# Fitting a nanobody to the helices of valine--tRNA ligase

A lone tyrosine sits among aliphatic, polar and charged side chains on a helical surface of our target, valine--tRNA ligase from rosids. What should a nanobody put against such a surface?

The target sequence, possibly a single domain: MVDVSAEVQRLSKRLSKMQKEYDGFIAQLSSPNFVEKAPEDVVRGVREKAAEAEEKITLTKNRLEFLKSNVLVSK

The starting nanobody: QVQLQESGGGLVQAGGSLRLSCAASGGTFSLNNMGWFRQAPGKEREFVAASSRILGSTYYADSVRGRFTISRDNAKNTVYLEMNSLKPEDTAVYYCAANIGTLARFVDPEGADFWGQGTQVTVSS

The two are predicted to dock like this:
Amino acid sequence: MVDVSAEVQRLSKRLSKMQKEYDGFIAQLSSPNFVEKAPEDVVRGVREKAAEAEEKITLTKNRLEFLKSNVLVSK
Amino acid sequence: QVQLQESGGGLVQAGGSLRLSCAASGGTFSLNNMGWFRQAPGKEREFVAASSRILGSTYYADSVRGRFTISRDNAKNTVYLEMNSLKPEDTAVYYCAANIGTLARFVDPEGADFWGQGTQVTVSS
């Protein structure tokens, strides 16, 4: 059984790590030097990884908002 | 239909500052990313800065980081670019852009859904 508070903490740490990795991908993709000089399949791979990471970040943010908003008060 | 209108361009001396504005109108509630690109004569249009609503973050090209600041007023559907420590290399037509998709797509000019007409920034020595 997972404590909601513990789950929020775990997701928050995961989110921070994903954002750092994502910032790295965006830095590459916004560099003309990388985009123009690297092989096309390498650039495409980074674009795909960045798109995937952005989706995961969005889902994780939505889950955190849900958990924080839906604190159950029984009794 | 989303429309983007830039303002604030002009001529400025090297080391000077300039502030660009871009107001969006028409169906703007779905916009995720708003930002700026620039195109110098004979060069490809390149990413400058973006503000992502969903990610809650701003992003900058390395060439402008620390000198340019993007900000966004969601209530006014307006994005601003404060340009400091301007260099002759910053001379370009600056375009406001926006999309409804991901930031990863937005940093490529092909991934913007909407474009402004552009405003000229000229930095003299």

All structures and outcomes here are computed, not measured, with a model's score of the interface standing in for binding. Each round changes the working design, the best nanobody so far, and is judged against it.

## Round 1: L103I

Problem: Leu103, in the nanobody's CDR3 loop, rests against target Tyr22 and Ile26 while its backbone hydrogen-bonds to target Glu54. What does its isomer do there?

Solution: L103I is inferior by the score, so leucine stays. The variant has no reliable pose; perhaps branching next to the backbone fits this spot poorly.

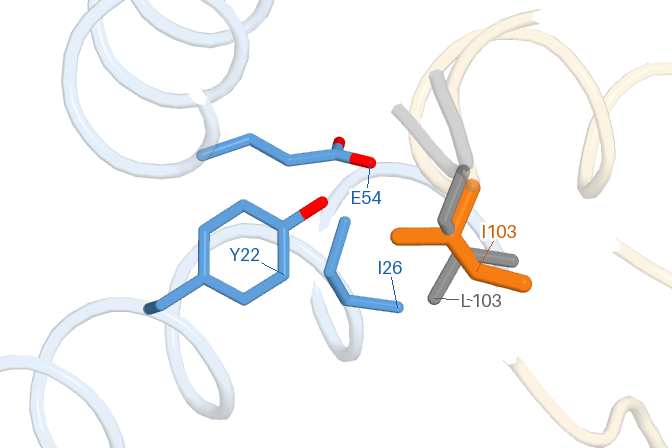
L103I with target Tyr22, Ile26 and Glu54, showing the old side chain in gray, the new in orange and target residues in blue. Only one of the repeated predictions is pictured each time, with dashes for its possible hydrogen bonds; a bond that most other predictions lack is treated as absent in the text.

## Round 2: G56I

Problem: Gly56 in CDR2 only grazes target Lys61. What happens with a hydrophobic side chain?

Solution: The score is about level, and G56I is set aside. Isoleucine also just grazes Lys61, apparently finding nothing to nestle against.

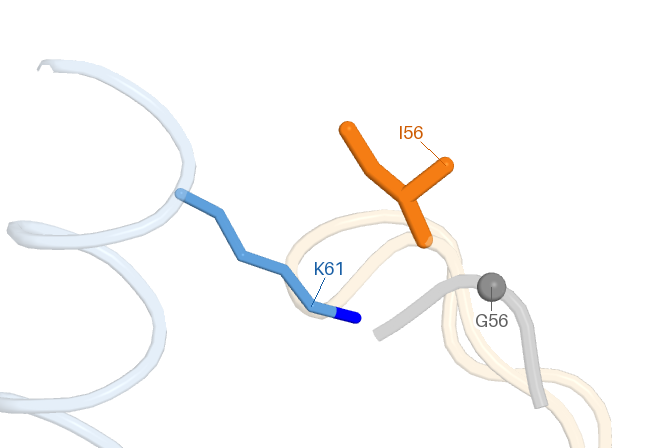
G56I beside target Lys61.

## Round 3: I54V and Y59L

Problem: In CDR2, Ile54 contacts target Thr58 and bonds through its backbone to target Lys61, while Tyr59 lies against target Tyr22 and Ile26. How do smaller residues fare?

Solution: The pair is far inferior by the score and is dropped. With no dependable pose, we cannot apportion blame between the changes.

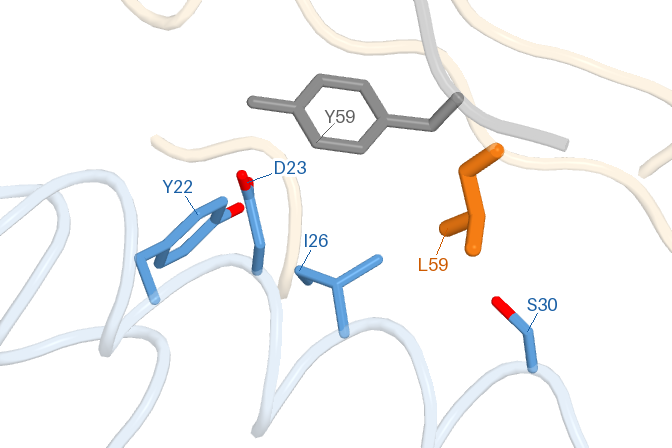
Y59L with target Tyr22, Asp23, Ile26 and Ser30.

## Round 4: Y59R

Problem: What if nanobody Tyr59, against target Tyr22 and Ile26, becomes arginine?

Solution: By the score, Y59R is far inferior, and tyrosine remains. The placement is uncertain, but a flexible, charged chain is plausibly a poor substitute for a ring on this nonpolar patch.

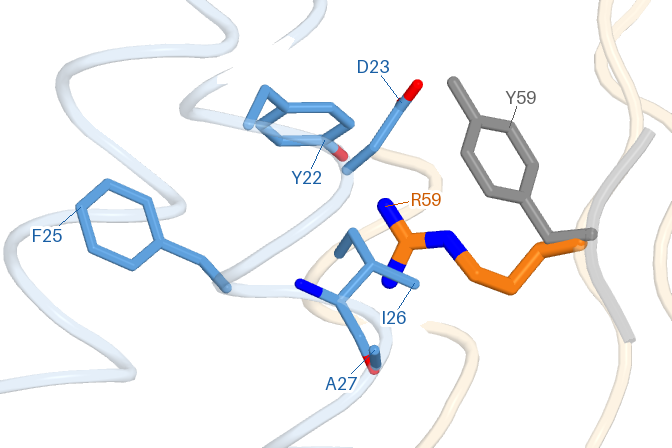
Y59R laid onto the earlier pose, with target Tyr22, Asp23 and Ile26.

## Round 5: D108N

Problem: Asp108 in CDR3 forms a salt bridge with target Arg47. What does removing its charge do?

Solution: D108N roughly ties with the working design and is not adopted. Asparagine gives up the bridge and only brushes target Leu29 and Val35, suggesting that this charge pair contributes little.

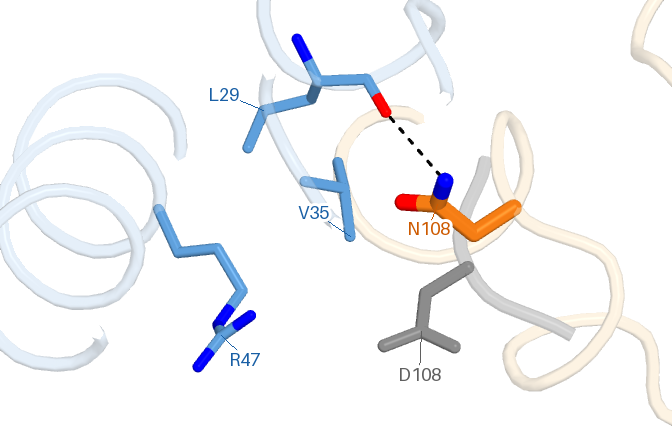
D108N with target Leu29, Val35 and Arg47.

## Round 6: T102S

Problem: Thr102 in CDR3 leans on target Glu54. How much does its methyl group matter?

Solution: The score hardly moves, and threonine stays. Serine scarcely reaches Glu54, so the lost packing seems minor.

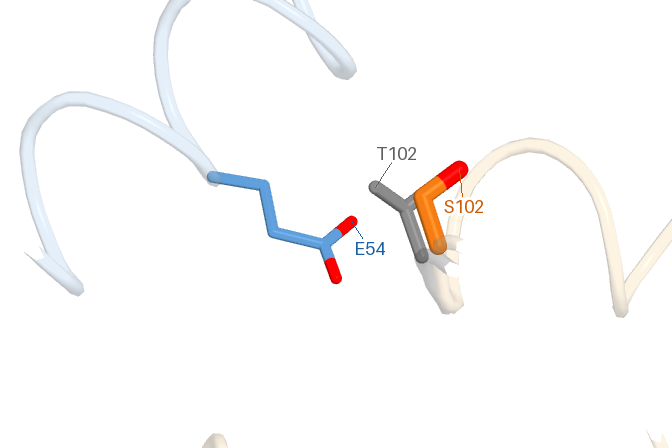
T102S beside target Glu54.

## Round 7: G56R

Problem: Nanobody Gly56 still only grazes target Lys61. What happens with a long, positive side chain?

Solution: G56R is far superior by the score and joins the working design. Arginine forms a salt bridge with target Glu65, and nanobody Tyr59 gains a hydrogen bond to target Gln19. Reach and charge together probably supply what isoleucine could not.

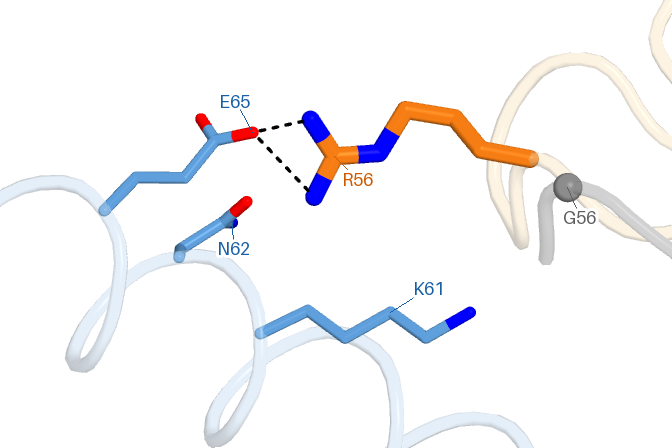
G56R with target Lys61, Asn62 and Glu65.

## Round 8: Y59L

Problem: Nanobody Tyr59 now bonds to target Gln19 and rests on target Tyr22. How does leucine do as a single change?

Solution: It is far inferior by the score and is rejected. No trustworthy pose emerges, but hydrophobicity without a ring seems insufficient. This change could by itself explain round 3.

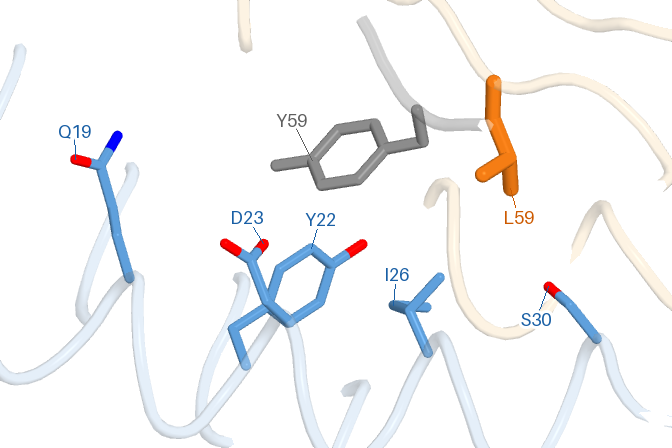
Y59L with target Gln19, Tyr22 and Ile26.

## Round 9: Y59W

Problem: What about a larger ring in place of nanobody Tyr59, next to target Gln19 and Tyr22?

Solution: The score rates Y59W far inferior, so tyrosine stays. Tryptophan covers target Tyr22 and Ile26 and hydrogen-bonds to target Asp23 instead of Gln19. That exchange may be costly here, though these contacts hardly explain so large a drop.

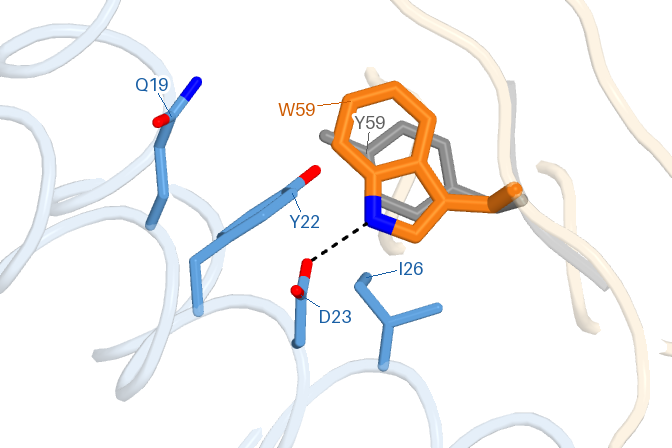
Y59W with target Gln19, Tyr22, Asp23 and Ile26.

## Round 10: R56N

Problem: Nanobody Arg56 pairs with target Glu65. How does a shorter, neutral, polar residue compare?

Solution: R56N proves far inferior by the score, and arginine is retained. Asparagine merely brushes target Lys61; the salt bridge disappears, as does the bond from nanobody Tyr59 to target Gln19. This supports our reading of round 7.

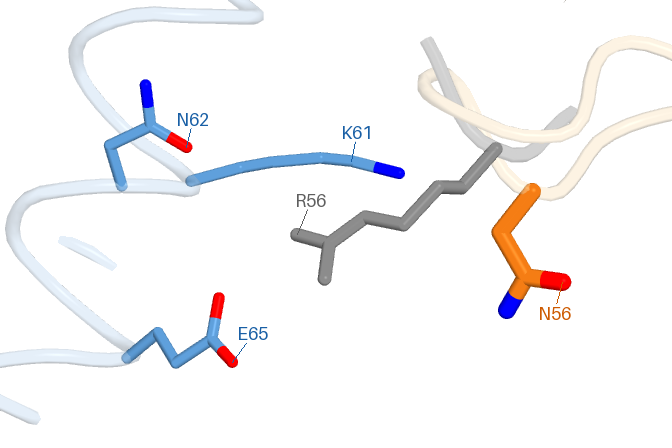
R56N with target Lys61, Asn62 and Glu65.

## Round 11: N32Y

Problem: Asn32 in CDR1 makes glancing contact with target Glu54. What does a bulky aromatic residue bring?

Solution: N32Y is far inferior by the score and is discarded. The complex cannot be placed with confidence, so crowding is only a guess.

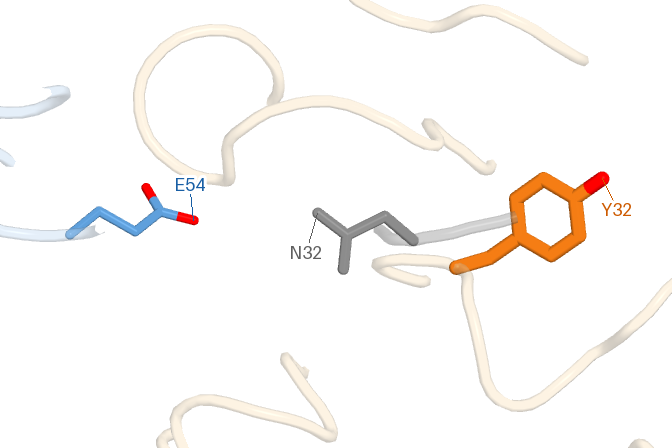
N32Y beside target Glu54.

## Round 12: A104V

Problem: Ala104 in CDR3 sits on target Ala50, its backbone bonded to target Glu54. What comes of adding two methyl groups?

Solution: A104V is superior by the score and is carried forward. Valine keeps both contacts, although nanobody Val107 loses its contact with target Ser30. It may fill the space over the small Ala50 better, but no new partner accounts for the gain.

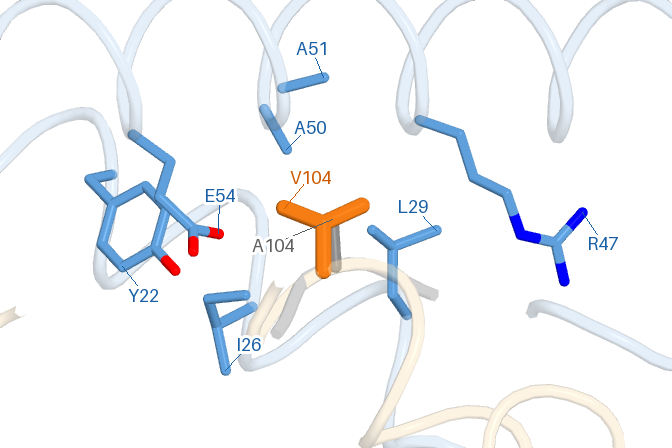
A104V with target residues including Ala50, Ala51 and Glu54.

## Round 13: Y59W and D108R

Problem: Nanobody Tyr59 now simply rests on target Tyr22, and nanobody Asp108 bridges to target Arg47. What if the ring grows and the charge reverses?

Solution: The pair is about equal by the score and is not adopted. Tryptophan again meets target Tyr22, Ile26 and Asp23, arginine lies against target Val35, and nanobody Val107 regains target Ser30. Why the contrast with round 9? Arg108 may compensate, but the nanobody also now carries Val104, so the cause stays open.

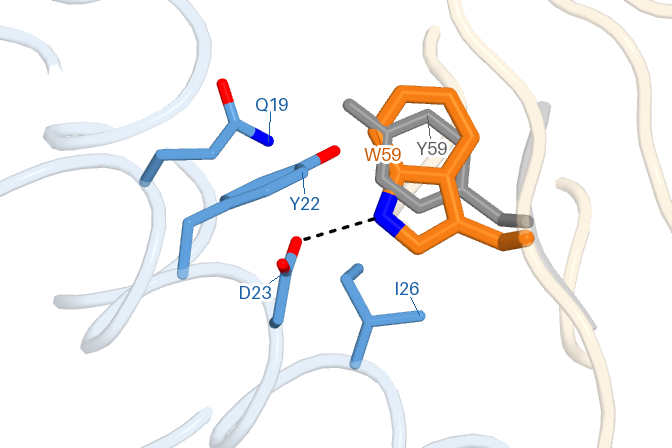
Y59W among target Gln19, Tyr22, Asp23 and Ile26.

## Round 14: L55N and V107W

Problem: Leu55 in CDR2 nestles among target Tyr22, Glu54 and Ile57, its backbone bonded to target Lys61. Val107 in CDR3 touches target Leu29. What if the first turns polar and the second bulky?

Solution: By the score the result is far inferior, and neither change is kept. The pose is unreliable; lost hydrophobic packing, crowding or both could be responsible.

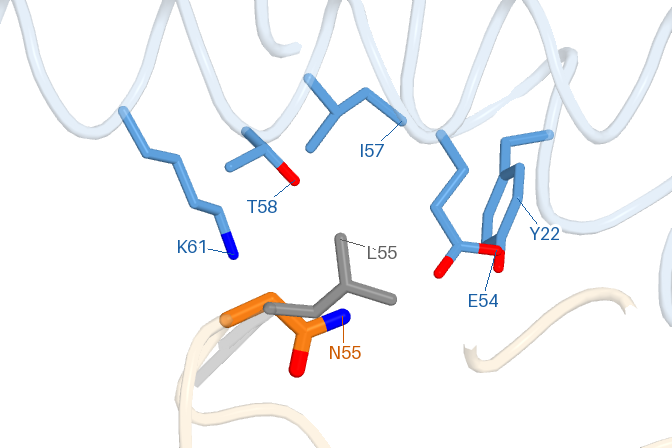
L55N laid onto the earlier pose, with target Tyr22, Glu54, Ile57 and Lys61.

## Round 15: L55H and S57I

Problem: Nanobody Leu55 occupies that same niche, while nanobody Ser57 skims target Lys61. How do histidine and isoleucine serve?

Solution: Together they are far inferior by the score and are dropped. Again there is no convincing pose. Both rounds that make position 55 more polar fare badly, hinting at a need for leucine's nonpolar bulk, though neither isolates it.

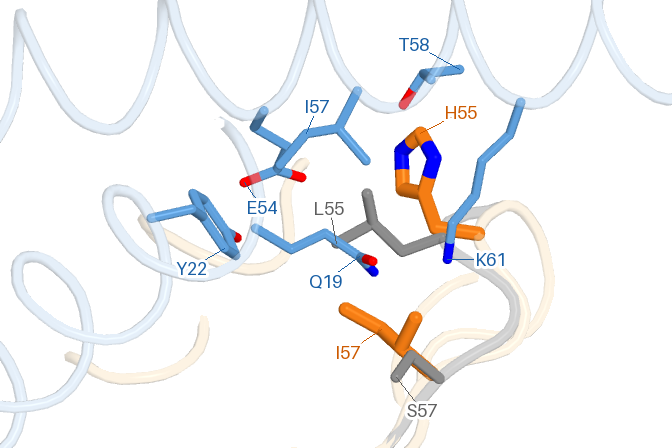
L55H and S57I laid onto the earlier pose, with target Gln19, Tyr22, Ile57 and Lys61.

## Round 16: Y59T and D108Y

Problem: Nanobody Tyr59 contacts target Tyr22, and nanobody Asp108 pairs with target Arg47. What if the first loses a ring and the second gains one?

Solution: This variant is far inferior by the score, leaving the working design as it is. Its placement is uncertain. Earlier rounds make Y59T the likelier cause, without clearing D108Y.

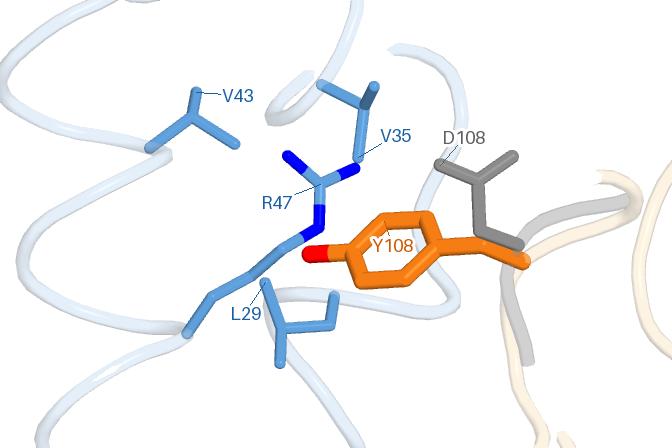
D108Y laid onto the earlier pose, with target Leu29, Val35, Val43 and Arg47.

## Round 17: I54S and D108Q

Problem: Nanobody Ile54 lies against target Thr58, and nanobody Asp108 still bridges to target Arg47. What do neutral, polar replacements do?

Solution: The pair is superior by the score, and both changes are kept. Serine only skims Thr58, while glutamine hydrogen-bonds to Arg47 and to the backbone of target Leu29. Nanobody Val107 regains target Ser30. Glutamine may reach partners that the shorter asparagine could not, but neither change can take the credit alone.

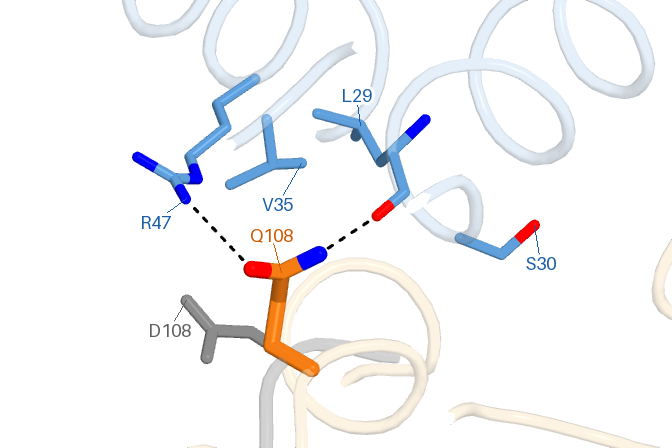
D108Q with target Leu29, Ser30, Val35 and Arg47.

## I54S, G56R, A104V and D108Q together

The best design overall carries these four changes. It is far superior to the start by the score, and its interface is predicted with confidence.

Its sequence: QVQLQESGGGLVQAGGSLRLSCAASGGTFSLNNMGWFRQAPGKEREFVAASSRSLRSTYYADSVRGRFTISRDNAKNTVYLEMNSLKPEDTAVYYCAANIGTLVRFVQPEGADFWGQGTQVTVSS

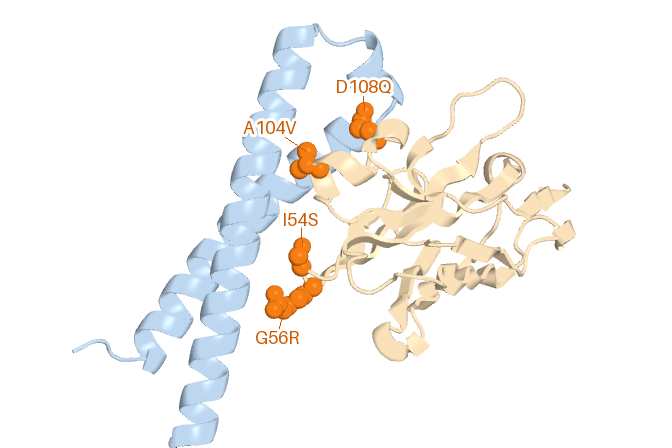
The final complex, with the target pale blue, the nanobody pale orange and side chains that differ from the start as orange spheres.

So what does this target want? The predictions favor a hydrophobic center, with nanobody Leu55, Tyr59 and Leu103 gathered around target Tyr22. The backbone of nanobody residues 103 and 104 bonds to target Glu54, and that of Leu55 to target Lys61. Valine is preferred to alanine at 104, over target Ala50, while nanobody Val107 and framework Phe47 cover the area of target Leu29 and Ser30.

Around this center, they favor long polar side chains: above all arginine at 56, reaching target Glu65 and Asn62, and also glutamine at 108, at least alongside serine at 54. A negative charge at 108 appears dispensable, as does the methyl group of nanobody Thr102.

They argue against removing the ring at 59, placing isoleucine at 103 or tyrosine at 32 and, less certainly, making 55 polar. Even tryptophan at 59 is tolerated only in the company of other changes, so tyrosine is the safer choice for predicted binding.